A protein surface that mixes nonpolar patches with charged side chains poses two problems at once: a binder must cover the nonpolar groups closely, yet avoid stripping water from a charge without offering it a partner. The site considered here, on large ribosomal subunit protein bL9 from Treponema pallidum, is such a surface, and the binder is a helical miniprotein of 85 residues. All structures are computed, and every verdict on binding is a prediction drawn from a modelled interface rather than a measurement.

The target sequence: MKIILNQDVKILGEEGDVKEVAAGYFRNYLYPRNLAVPHNRFTVARFKQRQQDIEMRKSLKRQDAANLKARLEAQPVVIAMPAGTNGKLYGAVTSHTVAEQLACMGFEVERKRVEVPGLTLKCVGNYHVTIRLYEEICAVVPVTIKNQSEADSVSE

The starting binder: SGEDRALEREADRLYRELVREYEEYGNVDPEEFPLLRGNYQIIMRDSRRLRREGRGMSRREYEALRQDIRDMRKQFISLVKRVLQ

This is the structural model for those sequences.
């Protein structure tokens, strides 16, 4: 059935979004908790009246994402990994690896939002990793992968 | 009915995996898990109601509840697969 989200619901979408959900889930979980309302001419009209407030809340999310983008892009990420003399890593750098390094630097970024070129990085070098923040706002973060056997002077 | 049993088995398997990933490995967002657990609990409640009270329902009530359970299981499976991947 078609519903309108009355607030942000992480697995479904944002406030004001129109979604298709199972009727039993709506009636027994979403509606009693005021998470969603039925999509009809009356609820559509009420949400049109709220549209300015909804857009203002989205504008604040965009501002927060732009600020986080600036902070992420201002701080180079350095990852030390075990590698051979040819520069090939014994393992790989993944979105999980990058997300953990970002957490150590004080950035709370979900692993699923981190996009590593080619899904994994297998060699030392300089790369750019994309982090999806909100809507079309992304941070393009320079990431340097160094050989850990040279790393006692270059970690962080 | 065979498709309904297949949906039931898949939903139950995925719920066990979801719980394991949340409780044992911490791999499920604490804001997402209650939404999925609540969905599964409603599926189980309505499934028990259909088994216990189904003979006392009109044909229309029985089919409506059965279809509701089927739709909720399909949606639950889709949501859990997205969360676990």
């Amino acid at each position: 059935m078609k519903i309108i989200l009355n607030q942000d619901v992480k697995i479904l979408g944002e406030e004001g979004d129109v979604k298709e959900v199972a009727a039993g889930y709506f009636r027994n979980y979403l509606y009693p908790r005021n998470l969603a309302v039925p999509h009809n001419r009356f609820t559509v009209a009420r949400f049109k009246q709220r549209q300015q407030d909804i857009e203002m809340r989205k504008s604040l999310k965009r501002q927060d994402a732009a600020n986080l983008k600036a902070r992420l892009e201002a701080q180079p990420v350095v990852i030390a990994m075990p590698a051979g003399t040819n520069g090939k890593l014994y393992g790989a750098v993944t979105s999980h690896t990058v997300a953990e390094q970002l957490a150590c630097m004080g950035f709370e970024v979900e692993r699923k939002r981190v996009e590593v070129p080619g899904l994994t990085l297998k060699c030392v070098g300089n790369y750019h990793v994309t982090i999806r923040l909100y809507e079309e706002i992304c941070a393009v973060v320079p990431v340097t992968i160094k050989n850990q056997s040279e790393a006692d002077s270059v970690s962080e | 009915s065979g498709e309904d049993r297949a949906l039931e088995r898949e939903a139950d398997r995925l719920y066990r995996e979801l719980v394991r990933e949340y409780e044992e490995y911490g791999n499920v967002d604490p804001e997402e898990f209650p939404l999925l657990r609540g969905n599964y609990q409603i599926i189980m409640r309505d499934s028990r109601r259909l088994r216990r009270e189904g003979r006392g329902m009109s044909r229309r009530e029985y089919e409506a509840l059965r279809q509701d359970i089927r739709d909720m299981r399909k949606q639950f499976i889709s949501l859990v697969k997205r969360v676990l991947q």

In the starting model, the binder's second helix lies against the target's loop at Val9, Lys10 and Ile11 and its helical residues Tyr25, Asn28 and Tyr29. The binder's third helix runs past target Val21, Ala22 and Gly24. Each mutant carries one substitution in the binder and is compared with the best design so far.

Once P34I is introduced, the predicted interaction between binder and target weakens. Binder Pro34, early in the second helix, makes a backbone hydrogen bond to target Tyr29, whereas the mutant yields no reliable bound structure. Isoleucine also has a backbone carbonyl, so the loss may lie in the proline ring, which restricts the chain and could hold that group in position.

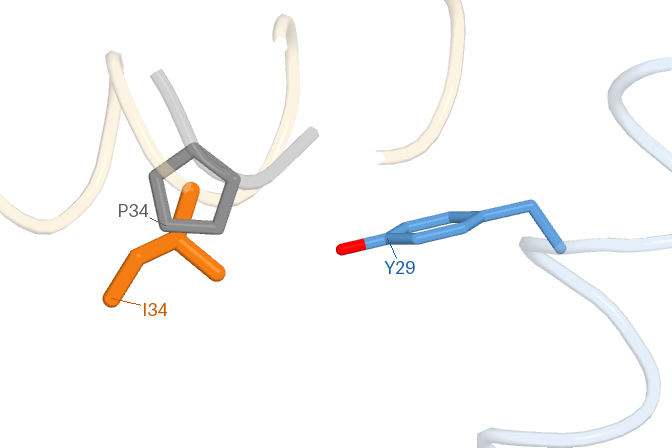
P34I beside target Tyr29, with the old side chain in gray, the new one in orange and the target's residues in blue. In every panel, a dashed line is a polar contact in that particular model; only those that persist from model to model count as bonds in the text.

Introduce E32D and the model gives a steep decline in binding. Glu32, at the start of the binder's second helix, rests against target Lys10 and Ile11 and forms a salt bridge with target Lys112. With aspartate, the binder cannot be placed with confidence. The charge is the same but the side chain is one methylene shorter, which suggests that reach matters here.

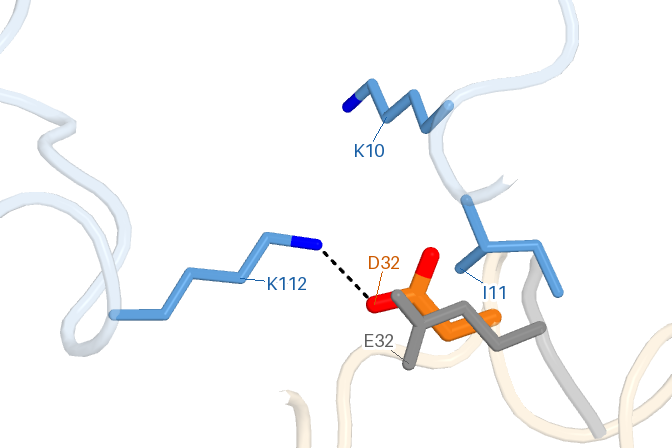
E32D with target Lys10, Ile11 and Lys112.

If the binder is altered by M72H, it is expected to bind much less strongly. Met72, in its third helix, lies over target Ala22, Gly24 and Tyr25; the mutant has no dependable modelled arrangement. Flexible, nonpolar methionine can mould itself to the surface left by small residues, and a rigid, polar imidazole probably cannot.

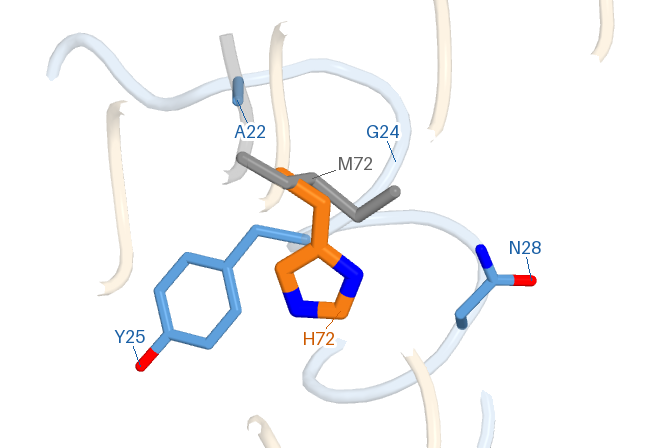
M72H with target Ala22, Gly24, Tyr25 and Asn28.

For I42Q, the prediction is severe impairment. Ile42, in the binder's second helix, presses against target Asn28 and Tyr29, and with glutamine the placement of the binder becomes uncertain. A likely reason is that an amide is costly to remove from water and makes a poorer cover for the tyrosine than a branched hydrocarbon does.

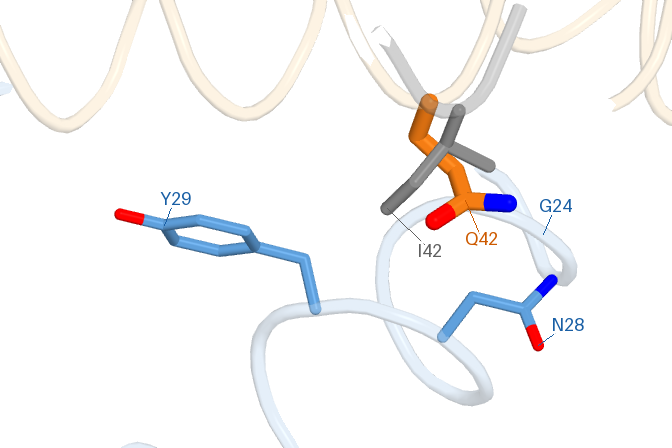
I42Q with target Gly24, Asn28 and Tyr29.

The P34W mutant shows a loss of predicted affinity. Where binder Pro34 offers its backbone to target Tyr29, tryptophan leaves no trustworthy complex to inspect. Two quite different hydrophobic replacements now fare alike, supporting the inference that proline contributes through backbone shape.

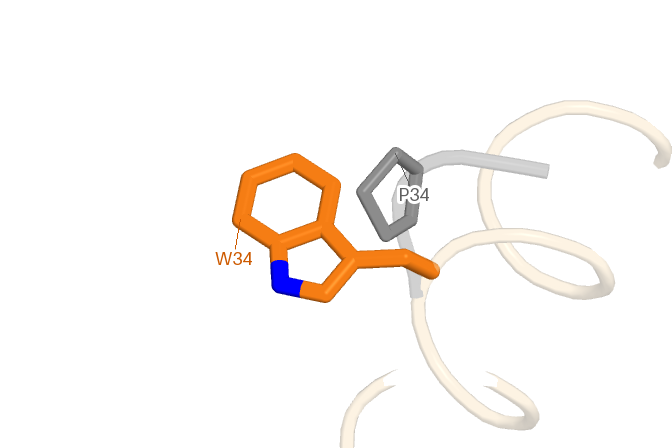
Close-up of P34W, with no target residue near enough to draw.

With F33Y in place, the computed interaction strengthens. Neither phenylalanine nor tyrosine at this position in the binder's second helix touches the target consistently, so the contacts do not explain the gain. The added hydroxyl might act indirectly, since the residue sits between binder Glu32 and Pro34. This mutant becomes the best design so far.

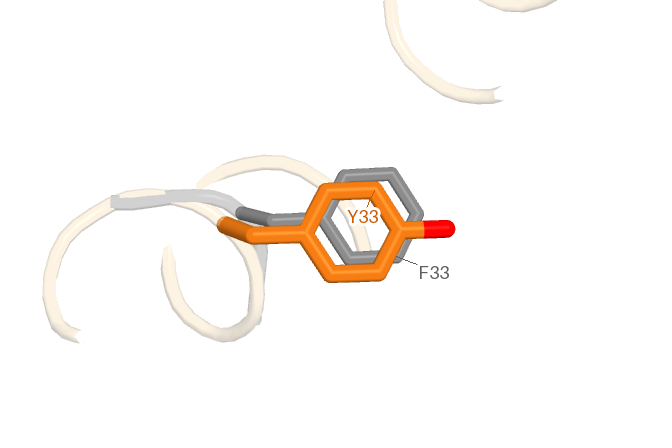
Close-up of F33Y, with no target residue near enough to draw.

Introduce E32D again, now alongside Tyr33, and the result is a sharp decline in predicted binding. Binder Glu32 meets target Lys10, Ile11 and Lys112 as before, and the aspartate version again gives no convincing complex. The neighbouring tyrosine does not appear to relax the need for length.

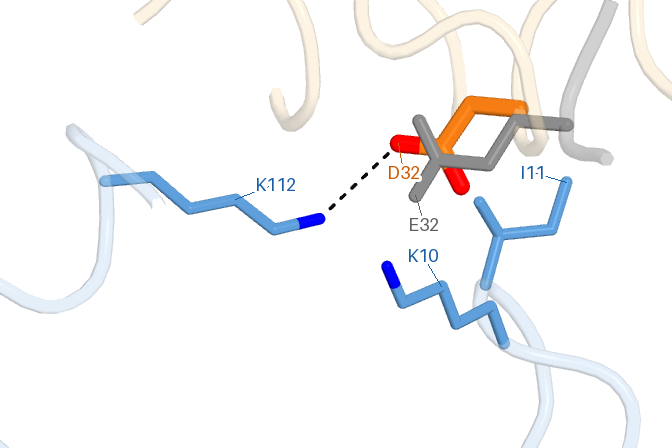
E32D in the Tyr33 background, with target Lys10, Ile11 and Lys112.

If the binder receives R82Q, it is predicted to bind more strongly. Arg82, near the end of its third helix, donates a hydrogen bond to the backbone of target Ile11, while glutamine makes no lasting contact. A lost bond cannot itself account for a gain. One possibility is that removing a positive charge helps near a loop that carries target Lys10. The substitution is carried forward with F33Y.

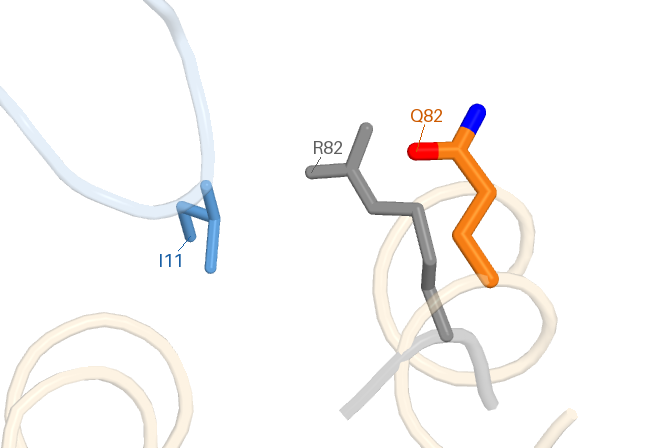
R82Q with target Ile11.

For N39L, the model points to improvement. Position 39, in the binder's second helix, lies against target Tyr25 whether it holds asparagine or leucine. The partner is unchanged, but a polar amide gives way to a hydrocarbon of similar size, which plausibly suits the aromatic ring better and sheds water more readily. Leu39 joins Tyr33 and Gln82 in the best design so far.

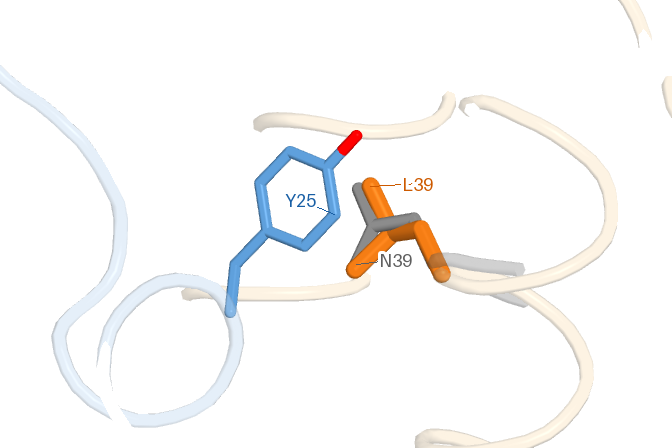
N39L with target Tyr25.

The G38R mutant registers a loss of predicted affinity. Gly38, in the binder's second helix, only grazes target Tyr29. Arginine packs against that tyrosine but brings its positive charge close to target Arg33. Meanwhile, binder Pro34 loses its hydrogen bond to Tyr29, and binder Ile42 loses its contact with the same residue. The new contact thus seems to displace better ones, with repulsion perhaps adding to the cost.

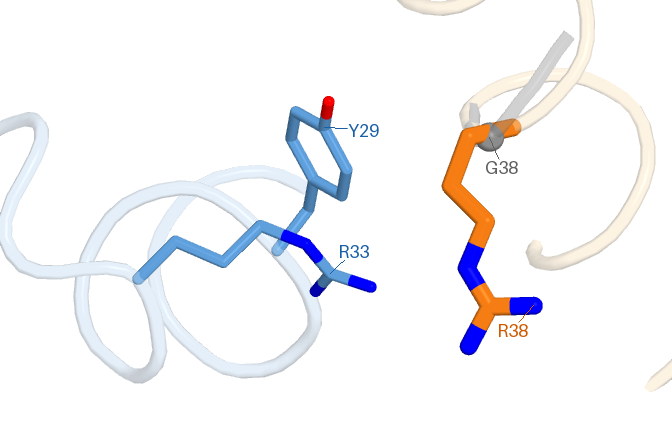
G38R with target Tyr29 and Arg33.

Once N27D is introduced, the predicted interaction persists essentially unaltered. Asn27, in a binder loop, forms a hydrogen bond with target Arg111. Aspartate could in principle pair with arginine, yet it holds no steady contact in the model, suggesting that this bond contributes little. The best design so far keeps asparagine.

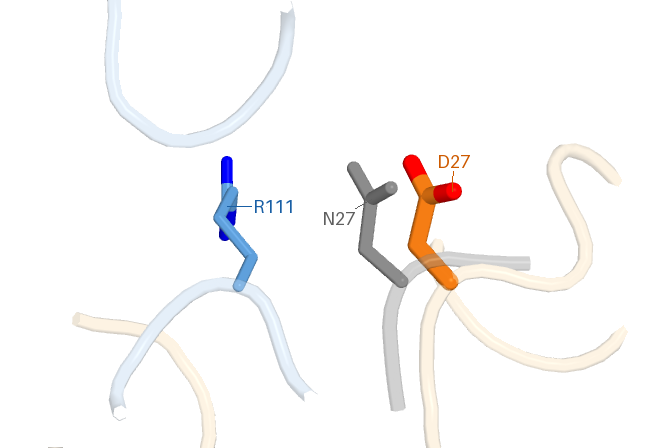
N27D with target Arg111.

Introduce R5E and there is no real shift in computed binding. Position 5 lies in the binder's first helix, where neither residue engages the target. Even a charge reversal apparently matters little here, and it is not retained.

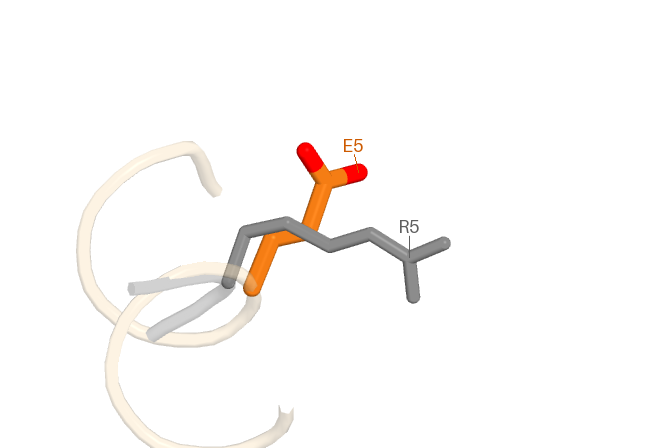
Close-up of R5E, with no target residue near enough to draw.

If the binder is given K81R, it is expected to bind about as strongly. This exchange in its third helix preserves the positive charge, and neither side chain maintains contact with the target. Lysine stays.

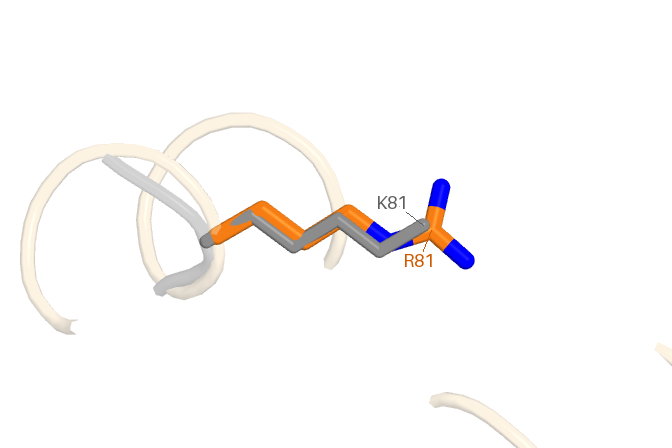
Close-up of K81R, with no target residue near enough to draw.

For E32H, the forecast is marked impairment. Histidine at binder position 32 still lies against target Lys10 and Ile11, but the salt bridge to target Lys112 is gone. Taken with the aspartate mutants, this suggests that neither packing nor charge suffices alone: the position seems to need a carboxylate on a side chain of glutamate's length.

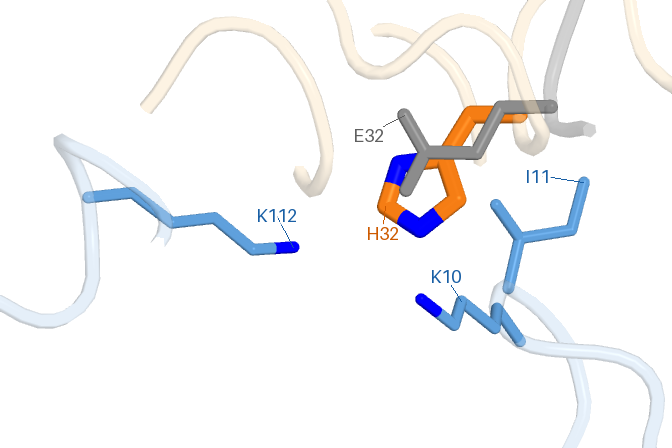
E32H with target Lys10, Ile11 and Lys112.

The M44Q mutant is roughly at parity in predicted affinity. Although position 44 belongs to the binder's second helix, neither methionine nor glutamine there makes a persistent target contact. This may be why an amide is tolerated here but not at binder position 42. The substitution is set aside.

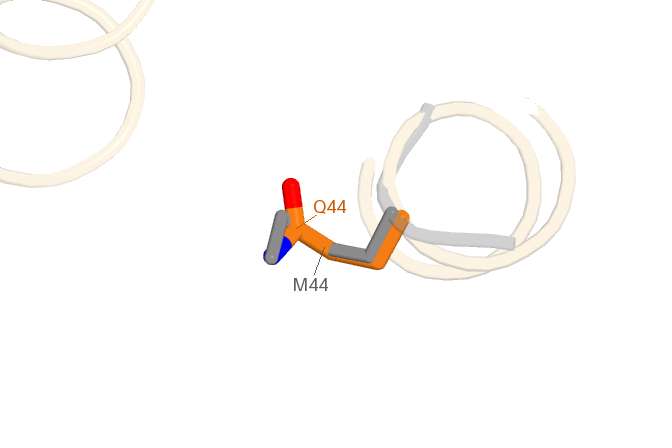
Close-up of M44Q, with no target residue near enough to draw.

With E31Q in place, the modelled interaction is little changed. Glu31, in the binder loop before the second helix, just brushes target Lys10, as does glutamine. Its charge seems dispensable, perhaps because binder Asp29 already pairs with that lysine. The best design so far is unchanged.

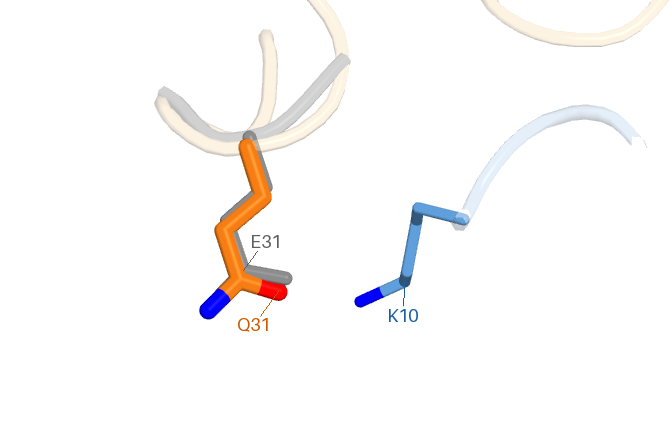
E31Q with target Lys10.

Introduce L36F and predicted binding declines steeply. Leu36, in the binder's second helix, packs against target Ile11, and phenylalanine keeps that partner. The contacts alone do not explain the loss, but a larger, flat ring may fit poorly where binder Glu32 and Leu35 also gather around the isoleucine.

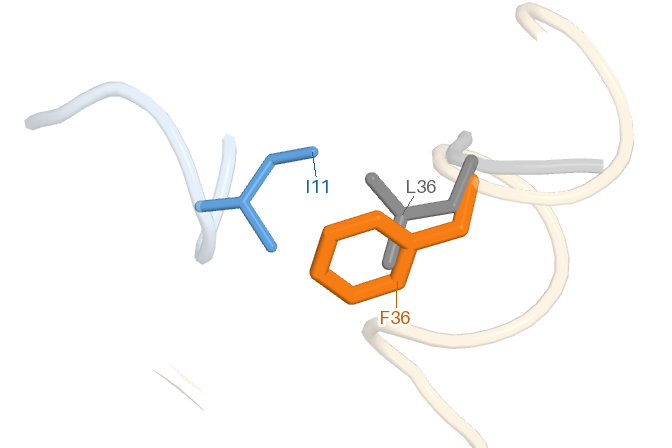
L36F with target Ile11.

The best design overall is F33Y+N39L+R82Q. It is predicted to bind far better than the starting binder, and its interface is modelled with confidence.

Its sequence: SGEDRALEREADRLYRELVREYEEYGNVDPEEYPLLRGLYQIIMRDSRRLRREGRGMSRREYEALRQDIRDMRKQFISLVKQVLQ

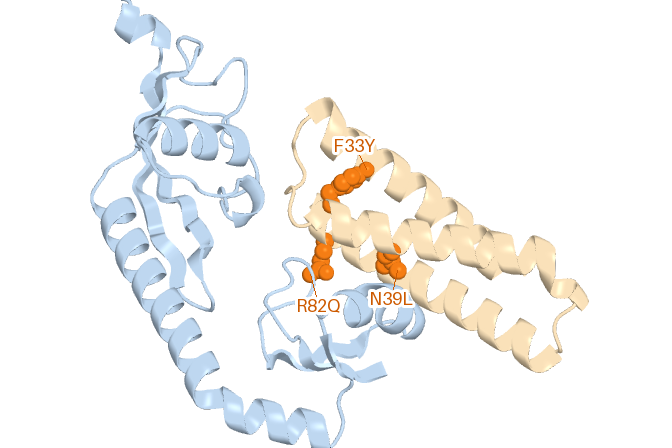
The whole final complex, with the target in pale blue, the binder in pale orange and the side chains that differ from the start as orange spheres.

For this target, the predictions favor a closely fitted nonpolar centre: binder Leu36 on target Ile11, Leu39 on target Tyr25, Ile42 on target Asn28 and Tyr29, and a flexible Met72 over target Ala22 and Gly24. They also favor a full-length glutamate at binder position 32 to reach target Lys112, with proline at 34 and glycine at 38 leaving the contacts to target Tyr29 intact. Tyrosine at binder position 33 and glutamine at 82 are preferred, though neither has a steady target contact.

Other modelled contacts remain untested by substitution. Binder Leu35 lies against target Val9, Ile11 and Tyr29, and binder Leu79 against target Leu12. Binder Asp29 and Asp68 form salt bridges with target Lys10 and Arg27, respectively, while binder Arg45 and Gln75 form hydrogen bonds with target Asn28 and the backbone of Ala22.

Binder positions 5, 27, 31, 44 and 81 tolerate the changes tried. What the predictions disfavor is a polar replacement at binder position 42 or 72, an aromatic ring at 36, a bulky positive group at 38, and giving up the proline at 34 or either the length or the charge of the glutamate at 32.